# Side-chain edits to a helical minibinder against a Cytophagales NUDIX protein

The target, a NUDIX domain-containing protein from Cytophagales, posed a problem of mixed chemistry. Its site interspersed aromatic and aliphatic side chains with acidic and basic ones, so a binder had to cover nonpolar surface while accommodating charges of both signs. All structures and outcomes below were computational predictions, not laboratory measurements.

Target sequence: METPAQNVTAVYGNKVRVRACGICIKEDKVLLINHALYGSEFWSPPGGGLEFGESVTECLKREFKEETGLIIEVGGMLFMHEFIRPPLHAIELFFNVLSWQGGLEIGRDPEFSGSEQIIKEVRFLSFKEINALPDQSVHAIFRKVSAPEDLFRLSGVV

Starting binder sequence: MDEKEEIRAIYRQVPGLTPEEKEKVMAQVDEFIELLERAEEKGDPEGERAVRKLFDRLLYVVAEISDNNDRARRR

Predicted structure:
Amino acid sequence: METPAQNVTAVYGNKVRVRACGICIKEDKVLLINHALYGSEFWSPPGGGLEFGESVTECLKREFKEETGLIIEVGGMLFMHEFIRPPLHAIELFFNVLSWQGGLEIGRDPEFSGSEQIIKEVRFLSFKEINALPDQSVHAIFRKVSAPEDLFRLSGVV
Amino acid sequence: MDEKEEIRAIYRQVPGLTPEEKEKVMAQVDEFIELLERAEEKGDPEGERAVRKLFDRLLYVVAEISDNNDRARRR
């Protein structure tokens, strides 16, 4: 049976993605991932795309383990963020991370090395450090807040 | 159009990348296509799934770079 050509776009391109993202705080610092690609850097909370058949909580736990090595307890939903820049269209659901176990490890796939690794580092950053980053190098939600407690005051679509 | 060329076309359409950035993105796409082809040749569905996740992450990062470039140009 032939594989339909429309699967390429549905798998790799122009589709609406739901991403689950986590706000993980330690001592007033926020856990962020630096995605470094070709001289550009982008810091964002851990998270990733929802797969068919998993809950948003399962997705967030999976992505946290894959990206940071941490095993987390997921709390309540805080807010959502829309990112629309075709071919990417994402709805990002942000959750509180209540607790975590383990030590930070940069997410690496041992079968894919070298240029396949997009995640450069995983760190807890203070808001002093976040605010020192260029605005374009950090997720847009950090332009709306100035302190860790502000992340818990965001609500709705931001 | 074959499947792999359709994948390349998706990444070529990302707006706002410099020529250097686009060249590097397309080189990364080609590397991931090679990984996909190897997984397909071996009949390795977990490997195929892993490569699709790599593409998802690449698209997320590339789209964010594209957006950041536009913001930098606007002052």
């Amino acid at each position: 049976m032939e594989t339909p050509a429309q699967n390429v776009t549905a798998v790799y391109g122009n589709k609406v993605r739901v991403r689950a993202c986590g706000i993980c705080i330690k001592e007033d610092k926020v856990l962020l991932i630096n995605h470094a690609l070709y001289g550009s850097e982008f810091w964002s909370p851990p998270g990733g795309g929802l797969e068919f058949g998993e809950s948003v909580t399962e997705c967030l736990k999976r992505e946290f383990k894959e990206e940071t090595g941490l095993i987390i307890e997921v709390g309540g939903m805080l807010f959502m963020h829309e990112f629309i820049r075709p071919p990417l269209h994402a709805i990002e659901l942000f959750f509180n991370v209540l607790s975590w176990q383990g030590g930070l490890e940069i997410g690496r796939d041992p079968e894919f090395s070298g240029s396949e690794q997009i995640i450069k580092e995983v760190r807890f950053l203070s808001f002093k450090e976040i605010n020192a980053l260029p605005d374009q190098s950090v997720h847009a939600i950090f332009r709306k807040v100035s302190a860790p407690e502000d992340l818990f005051r965001l609500s709705g679509v931001v | 159009m074959d499947e792999k060329e359709e994948i390349r076309a998706i990444y070529r359409q990302v707006p706002g990348l410099t020529p250097e950035e686009k060249e590097k993105v397309m080189a990364q796409v080609d590397e991931f296509i090679e990984l996909l082809e190897r997984a397909e040749e071996k009949g390795d569905p977990e490997g195929e799934r892993a490569v699709r996740k790599l593409f998802d992450r690449l698209l997320y990062v590339v789209a964010e770079i594209s957006d950041n470039n536009d913001r930098a140009r606007r002052r």

The binder had 75 residues in three helices. Each variant was made from, and compared with, the best design so far, termed the reference.

## E3M

E3, in helix 1 of the binder, rested against target V8. Its change to methionine had essentially no net effect on predicted binding, and the reference was retained. M3 made the same contact, suggesting that either side chain could cover this valine.

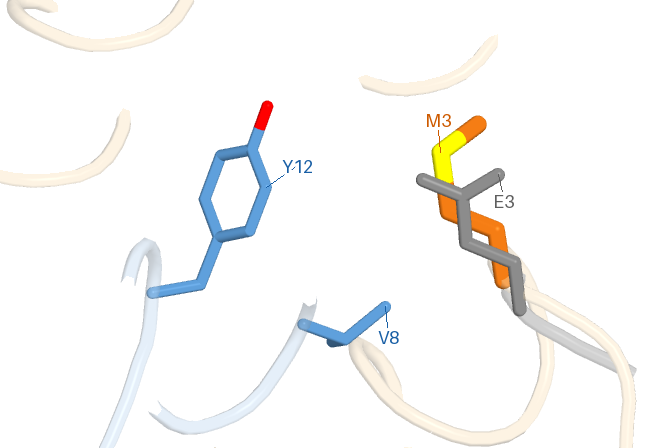
E3M near target V8 and Y12, with the old side chain gray, the new one orange and target residues blue. The close-ups each come from a single predicted structure, whose polar contacts are dashed; only those that persist from model to model count as bonds in the text.

## E6Q and E31Q

Binder E6, in helix 1, packed against target V8, and E31, in helix 2, lay near the like charge of target E116. With both replaced by glutamine, predicted association was favored over the reference, and this variant became the new reference. Q6 kept the V8 contact, while Q31 only grazed E116. Relief of acid–acid repulsion was a plausible cause, although neither edit was tested alone.

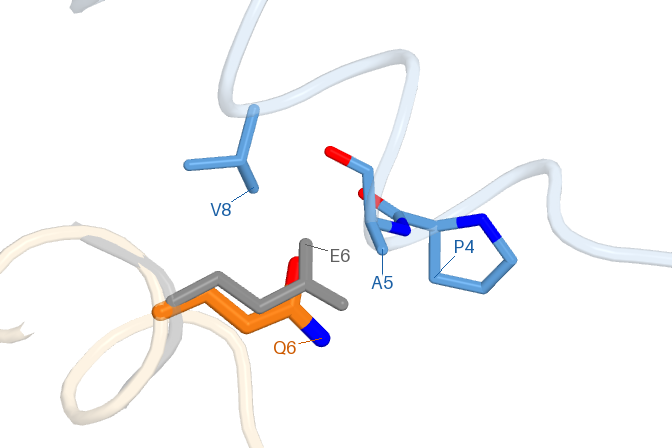
E6Q with target P4, A5 and V8.

## E21D and L58Y

Binder E21, in helix 2, brushed target Y38, and L58, in helix 3, packed against target L37. With E21D and L58Y applied, binding was predicted to be reduced, so both were dropped. D21 remained peripheral. Y58 reached target I118 as well as L37, but binder L59 lost target P87 and L88. The larger ring may have displaced helix 3.

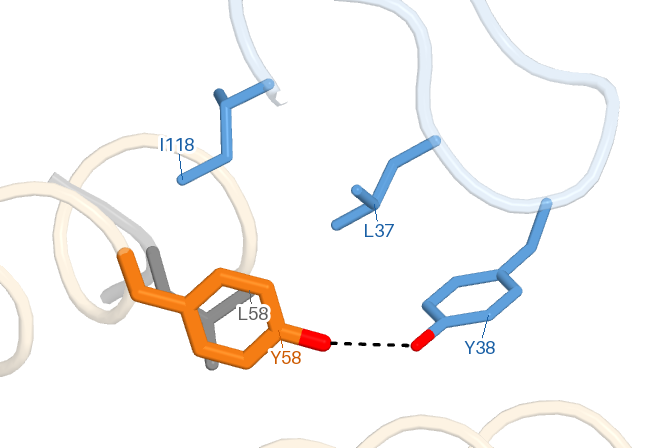
L58Y with target L37, Y38 and I118.

## L36M

L36, in binder helix 2, made only glancing contact with target Y12. Its change to methionine impaired predicted binding and was not kept. M36 was equally marginal, so the contacts did not explain the result.

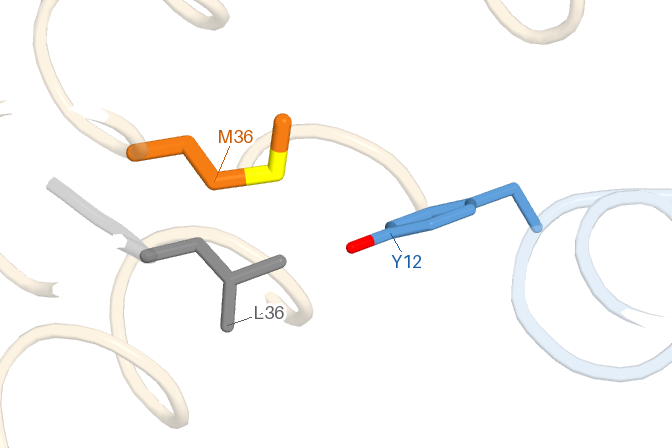
L36M beside target Y12.

## P15Y and L59K

P15, in the binder's first loop, lay against target R85 and hydrogen-bonded to it through the backbone. L59, in helix 3, covered target P87 and L88. For the binder carrying P15Y and L59K, predicted association was strongly disfavored, and the reference stood.

Y15 had no stable target contact. K59 retained L88 and hydrogen-bonded to the backbone of target Y12, but left P87 and approached target R17. Both losing the loop contact and placing a cation near an arginine could have contributed.

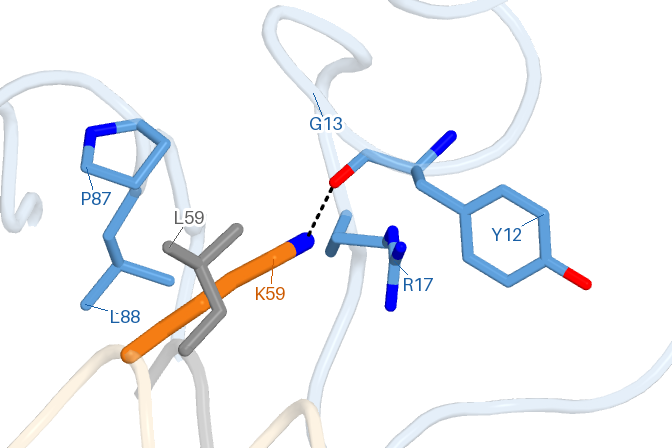
L59K with target Y12, G13, R17, P87 and L88.

## I7Y and I10A

In binder helix 1, I7 packed against target Y12, and I10 against target Y12, G13 and P87. With I7Y and I10A applied, modelled binding was reduced, and the pair was discarded. Y7 touched target V11 and Y12, but A10 reached only Y12, and binder E3 and Q6 lost target V8. Alanine was probably too short to span this patch, though the tyrosine may also have shifted the helix.

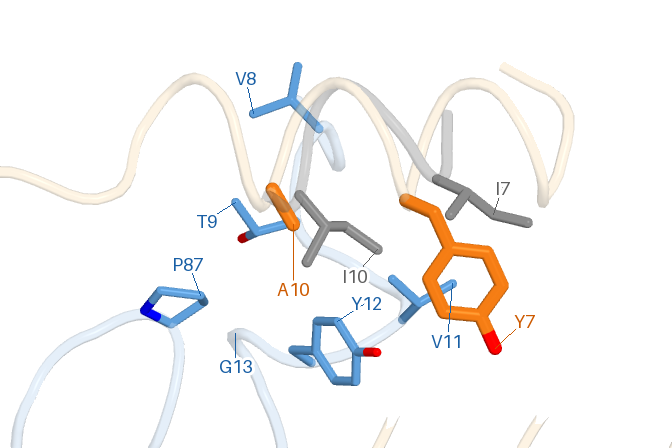
I7Y and I10A with target V8, T9, V11, Y12, G13 and P87.

## E21I and V61N

Binder E21 skimmed target Y38, while V61, in helix 3, sat against target H35 and L37. The change to I21 and N61 impaired predicted binding and was not adopted. I21 stayed at the margin, and N61 exchanged H35 for target F42. An amide between leucine and phenylalanine would give up water without a clear hydrogen-bonding partner, a possible source of the loss.

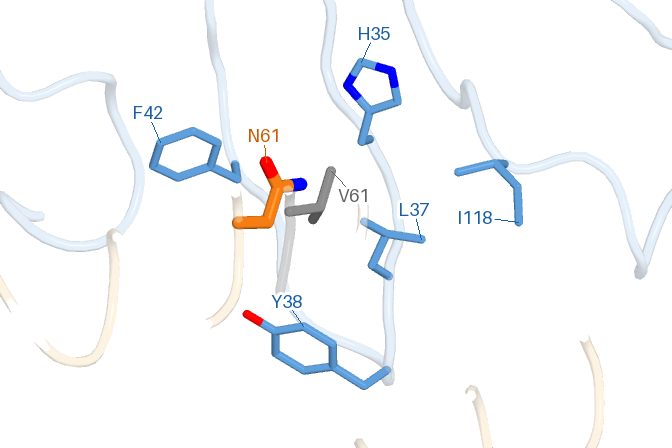
V61N with target H35, L37, Y38, F42 and I118.

## Y60H

Y60, in binder helix 3, packed against target R19 and F42 and hydrogen-bonded to target E92. For the binder carrying Y60H, computed association was disfavored, leaving the reference unchanged. H60 hydrogen-bonded to both R19 and E92 and touched target L88, but no longer reached F42. The added polar bonding apparently did not compensate for the smaller ring.

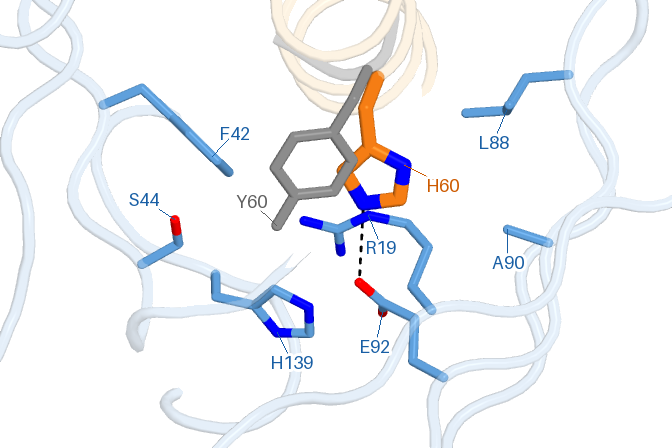
Y60H with target R19, F42, S44, L88, A90, E92 and H139.

## G16D

G16, in the binder's first loop, scarcely contacted target R85. With G16D applied, binding was expected to be reduced, and the glycine was kept. D16 formed a salt bridge with R85, but neighboring binder P15 lost its packing and backbone hydrogen bond there. Glycine may have permitted a loop shape worth more than the ion pair.

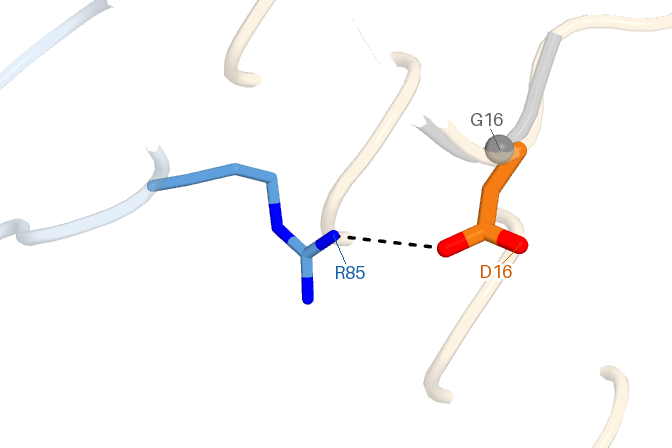
G16D beside target R85.

## Q6L and Y60R

Binder Q6 lay against target V8, and Y60 engaged target R19, F42 and E92. The change to L6 and R60 impaired predicted binding, and neither was retained. L6 preserved the V8 contact. R60 formed a salt bridge with target E92, hydrogen-bonded to H139 and packed against F83, but left F42 and brought positive charge near R19. As with histidine, new polar contacts seemed a poor exchange for tyrosine's fit, although Q6L could have contributed.

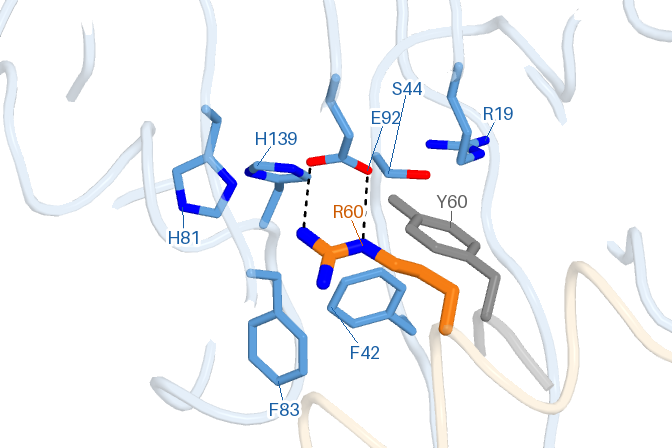
Y60R with target R19, F42, S44, H81, F83, E92 and H139.

## Q13M and F32G

Binder Q13, in helix 1, grazed target N14, P86 and P87, while F32, in helix 2, packed against target I118. For the binder carrying Q13M and F32G, predicted association was about on par with the reference, which remained in place. M13 stayed peripheral, and G32 only brushed target F112. New hydrogen bonds from binder Q28 and Q31 to target E116 may have offset the missing ring.

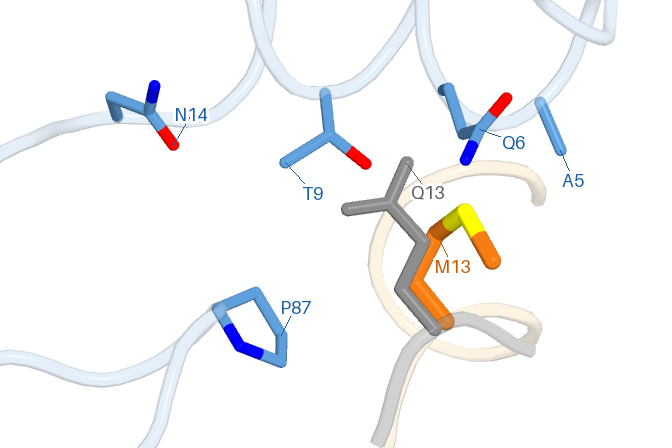
Q13M with target A5, Q6, T9, N14 and P87.

## Y11D

Y11, in binder helix 1, had no persistent contact with the target. With Y11D applied, predicted binding was sharply reduced, and the edit was rejected. D11 also made no stable contact, yet binder I10 lost target Y12 and G13, and binder E3 lost target V8. The tyrosine probably supported the binder's own fold, holding helix 1 in position.

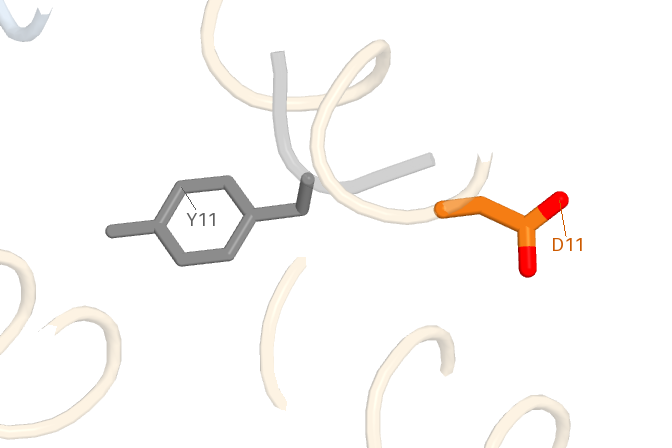
Y11D, with the old binder overlaid on the new pose and no target residue near enough to draw.

## I7Y and D56A

Binder I7 rested on target Y12, and D56, in helix 3, formed a salt bridge with target R17. The change to Y7 and A56 severely impaired predicted binding and was not carried forward. Y7 moved to target V8, while A56 touched Y12 and could not pair with R17. The lost salt bridge was a likely contributor, but I7Y had also appeared in an earlier unfavorable pair, so the effects could not be separated.

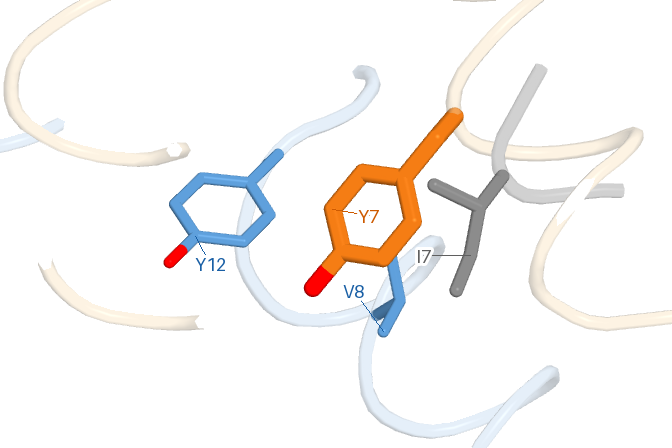
I7Y with target V8 and Y12.

## P15F and L54F

Binder P15 engaged target R85, and L54, in helix 3, packed against target F112. With phenylalanine at both positions, modelled association was disfavored, and the reference was kept. F15 preserved both interactions with R85, and F54 added target I118, while binder L59 lost target P87. The contacts gave no clear explanation, though lost proline rigidity or crowding was possible.

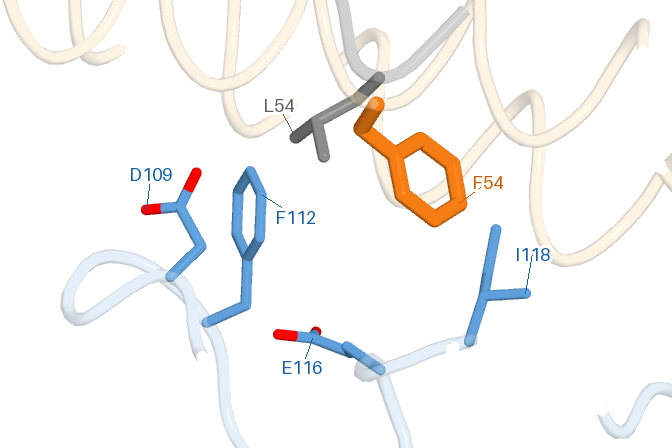
L54F with target D109, F112, E116 and I118.

## Y60F and A63L

Binder Y60 touched target R19 and F42 and hydrogen-bonded to target E92. A63, a helical turn away, faced target F83 and L88. With Y60F and A63L applied, predicted binding was greatly reduced, and both were discarded.

F60 kept R19 and F42 and touched target S44, but lacked the hydroxyl that had bonded to E92. L63 had the same partners as alanine, while binder I10 and V14 lost target P87. The missing hydrogen bond, excess bulk at position 63, or both may have been responsible.

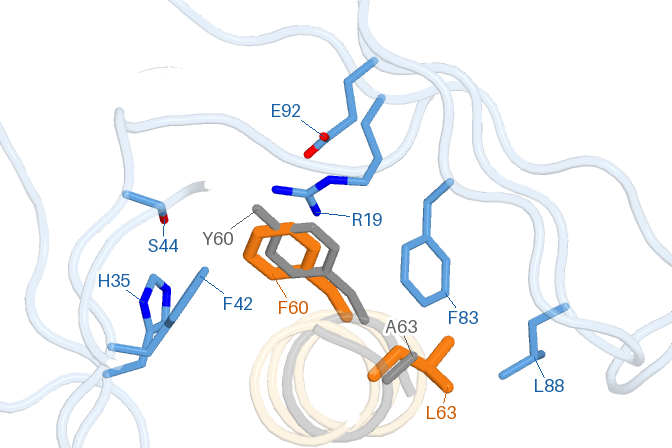
Y60F and A63L with target R19, H35, F42, S44, F83, L88 and E92.

## K24R

K24, in binder helix 2, packed against target Y38. Its change to arginine enhanced predicted binding, and this variant became the reference. R24 kept the contact, binder Q28 also settled against Y38, and binder N68 gained a hydrogen bond to target R143. The flat guanidinium group may have suited the aromatic ring better than lysine's amine did.

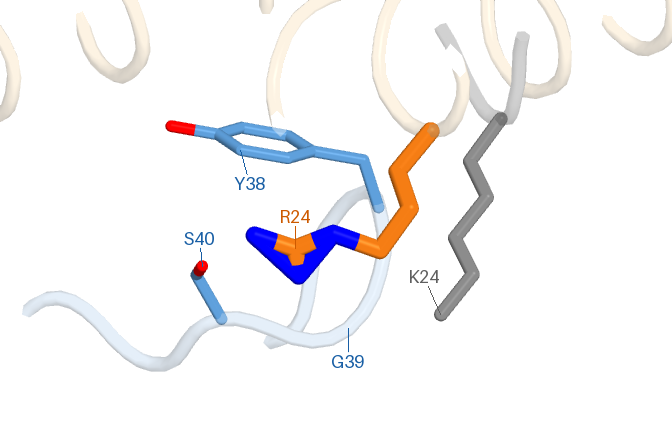
K24R with target Y38, G39 and S40.

## R24Y and N68H

Binder R24 lay against target Y38. N68, late in helix 3, touched target Q136 and hydrogen-bonded to target R143 and the backbones of D135 and V138. For the binder carrying R24Y and N68H, predicted association was heavily disfavored, and the reference stood.

Y24 packed against target L37 and Y38. H68 touched D135 and Q136 and bonded to the Q136 backbone, but lost asparagine's hydrogen bonds. The compact amide probably fitted this network better, although removal of R24 may also have mattered.

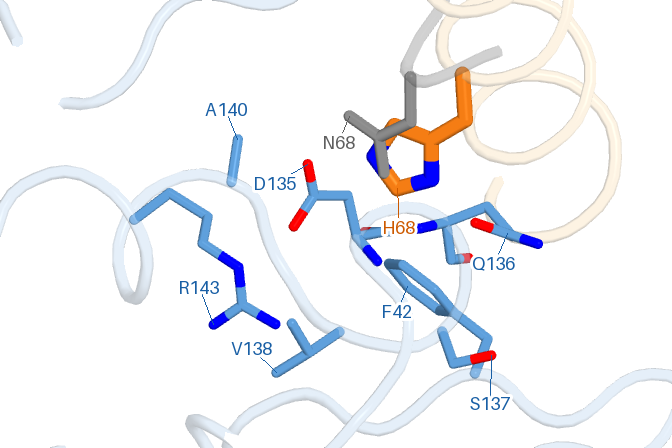
N68H with target F42, D135, Q136, S137, V138, A140 and R143.

## D67A and R71W

Near the end of binder helix 3, D67 packed against target F83 and R85 and formed a salt bridge with the latter. R71 lay near the like charge of target R143. With D67A and R71W applied, predicted binding was enhanced, and this variant became the reference.

A67 kept the packing without the salt bridge, and W71 lay against target D135 and R143. Replacing a repulsive cation with an indole plausibly helped, as might removing a carboxylate beside F83. Neither edit was isolated.

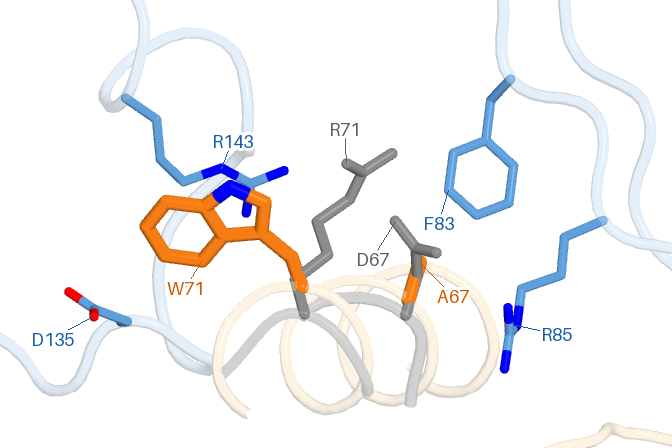
D67A and R71W with target F83, R85, D135 and R143.

## Final design

The best design carried E6Q, K24R, E31Q, D67A and R71W. It was predicted to bind far better than the starting binder, and its interface was modelled with confidence.

Final binder sequence: MDEKEQIRAIYRQVPGLTPEEKERVMAQVDQFIELLERAEEKGDPEGERAVRKLFDRLLYVVAEISANNDWARRR

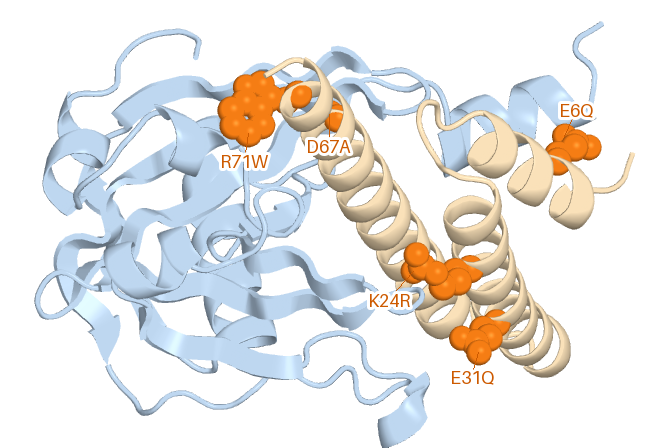
The final complex, with the target pale blue, the binder pale orange and side chains differing from the start as orange spheres.

## What the predictions favored

Binder helix 3 carried most of the interface. The predictions favored aliphatic side chains at 54, 58, 59 and 61, facing target F112, L37, P87 and L88, and alanines at 63 and 67 against target F83. Binder Y60 combined a ring for target F42 with a hydroxyl for target E92. Binder D56 paired with target R17, binder R57 with target E63 and E67, and binder N68 bonded to the target backbone around Q136.

At the flanks, the favored binder had I7 and I10 against target Y12, arginine at 24 against target Y38, and P15 and G16 beside target R85. Binder Y11 was strongly preferred to aspartate despite lying outside the interface. Improved variants placed neutral residues opposite like charges, with Q31 near target E116 and W71 near target R143, though each came with a second edit. Binder position 3, and positions 13 and 32 together, tolerated change.

The predictions argued against added bulk or new polar groups in the nonpolar contacts of helix 3, although that evidence came from paired edits. They also disfavored gaining a salt bridge or hydrogen bond at the expense of existing packing.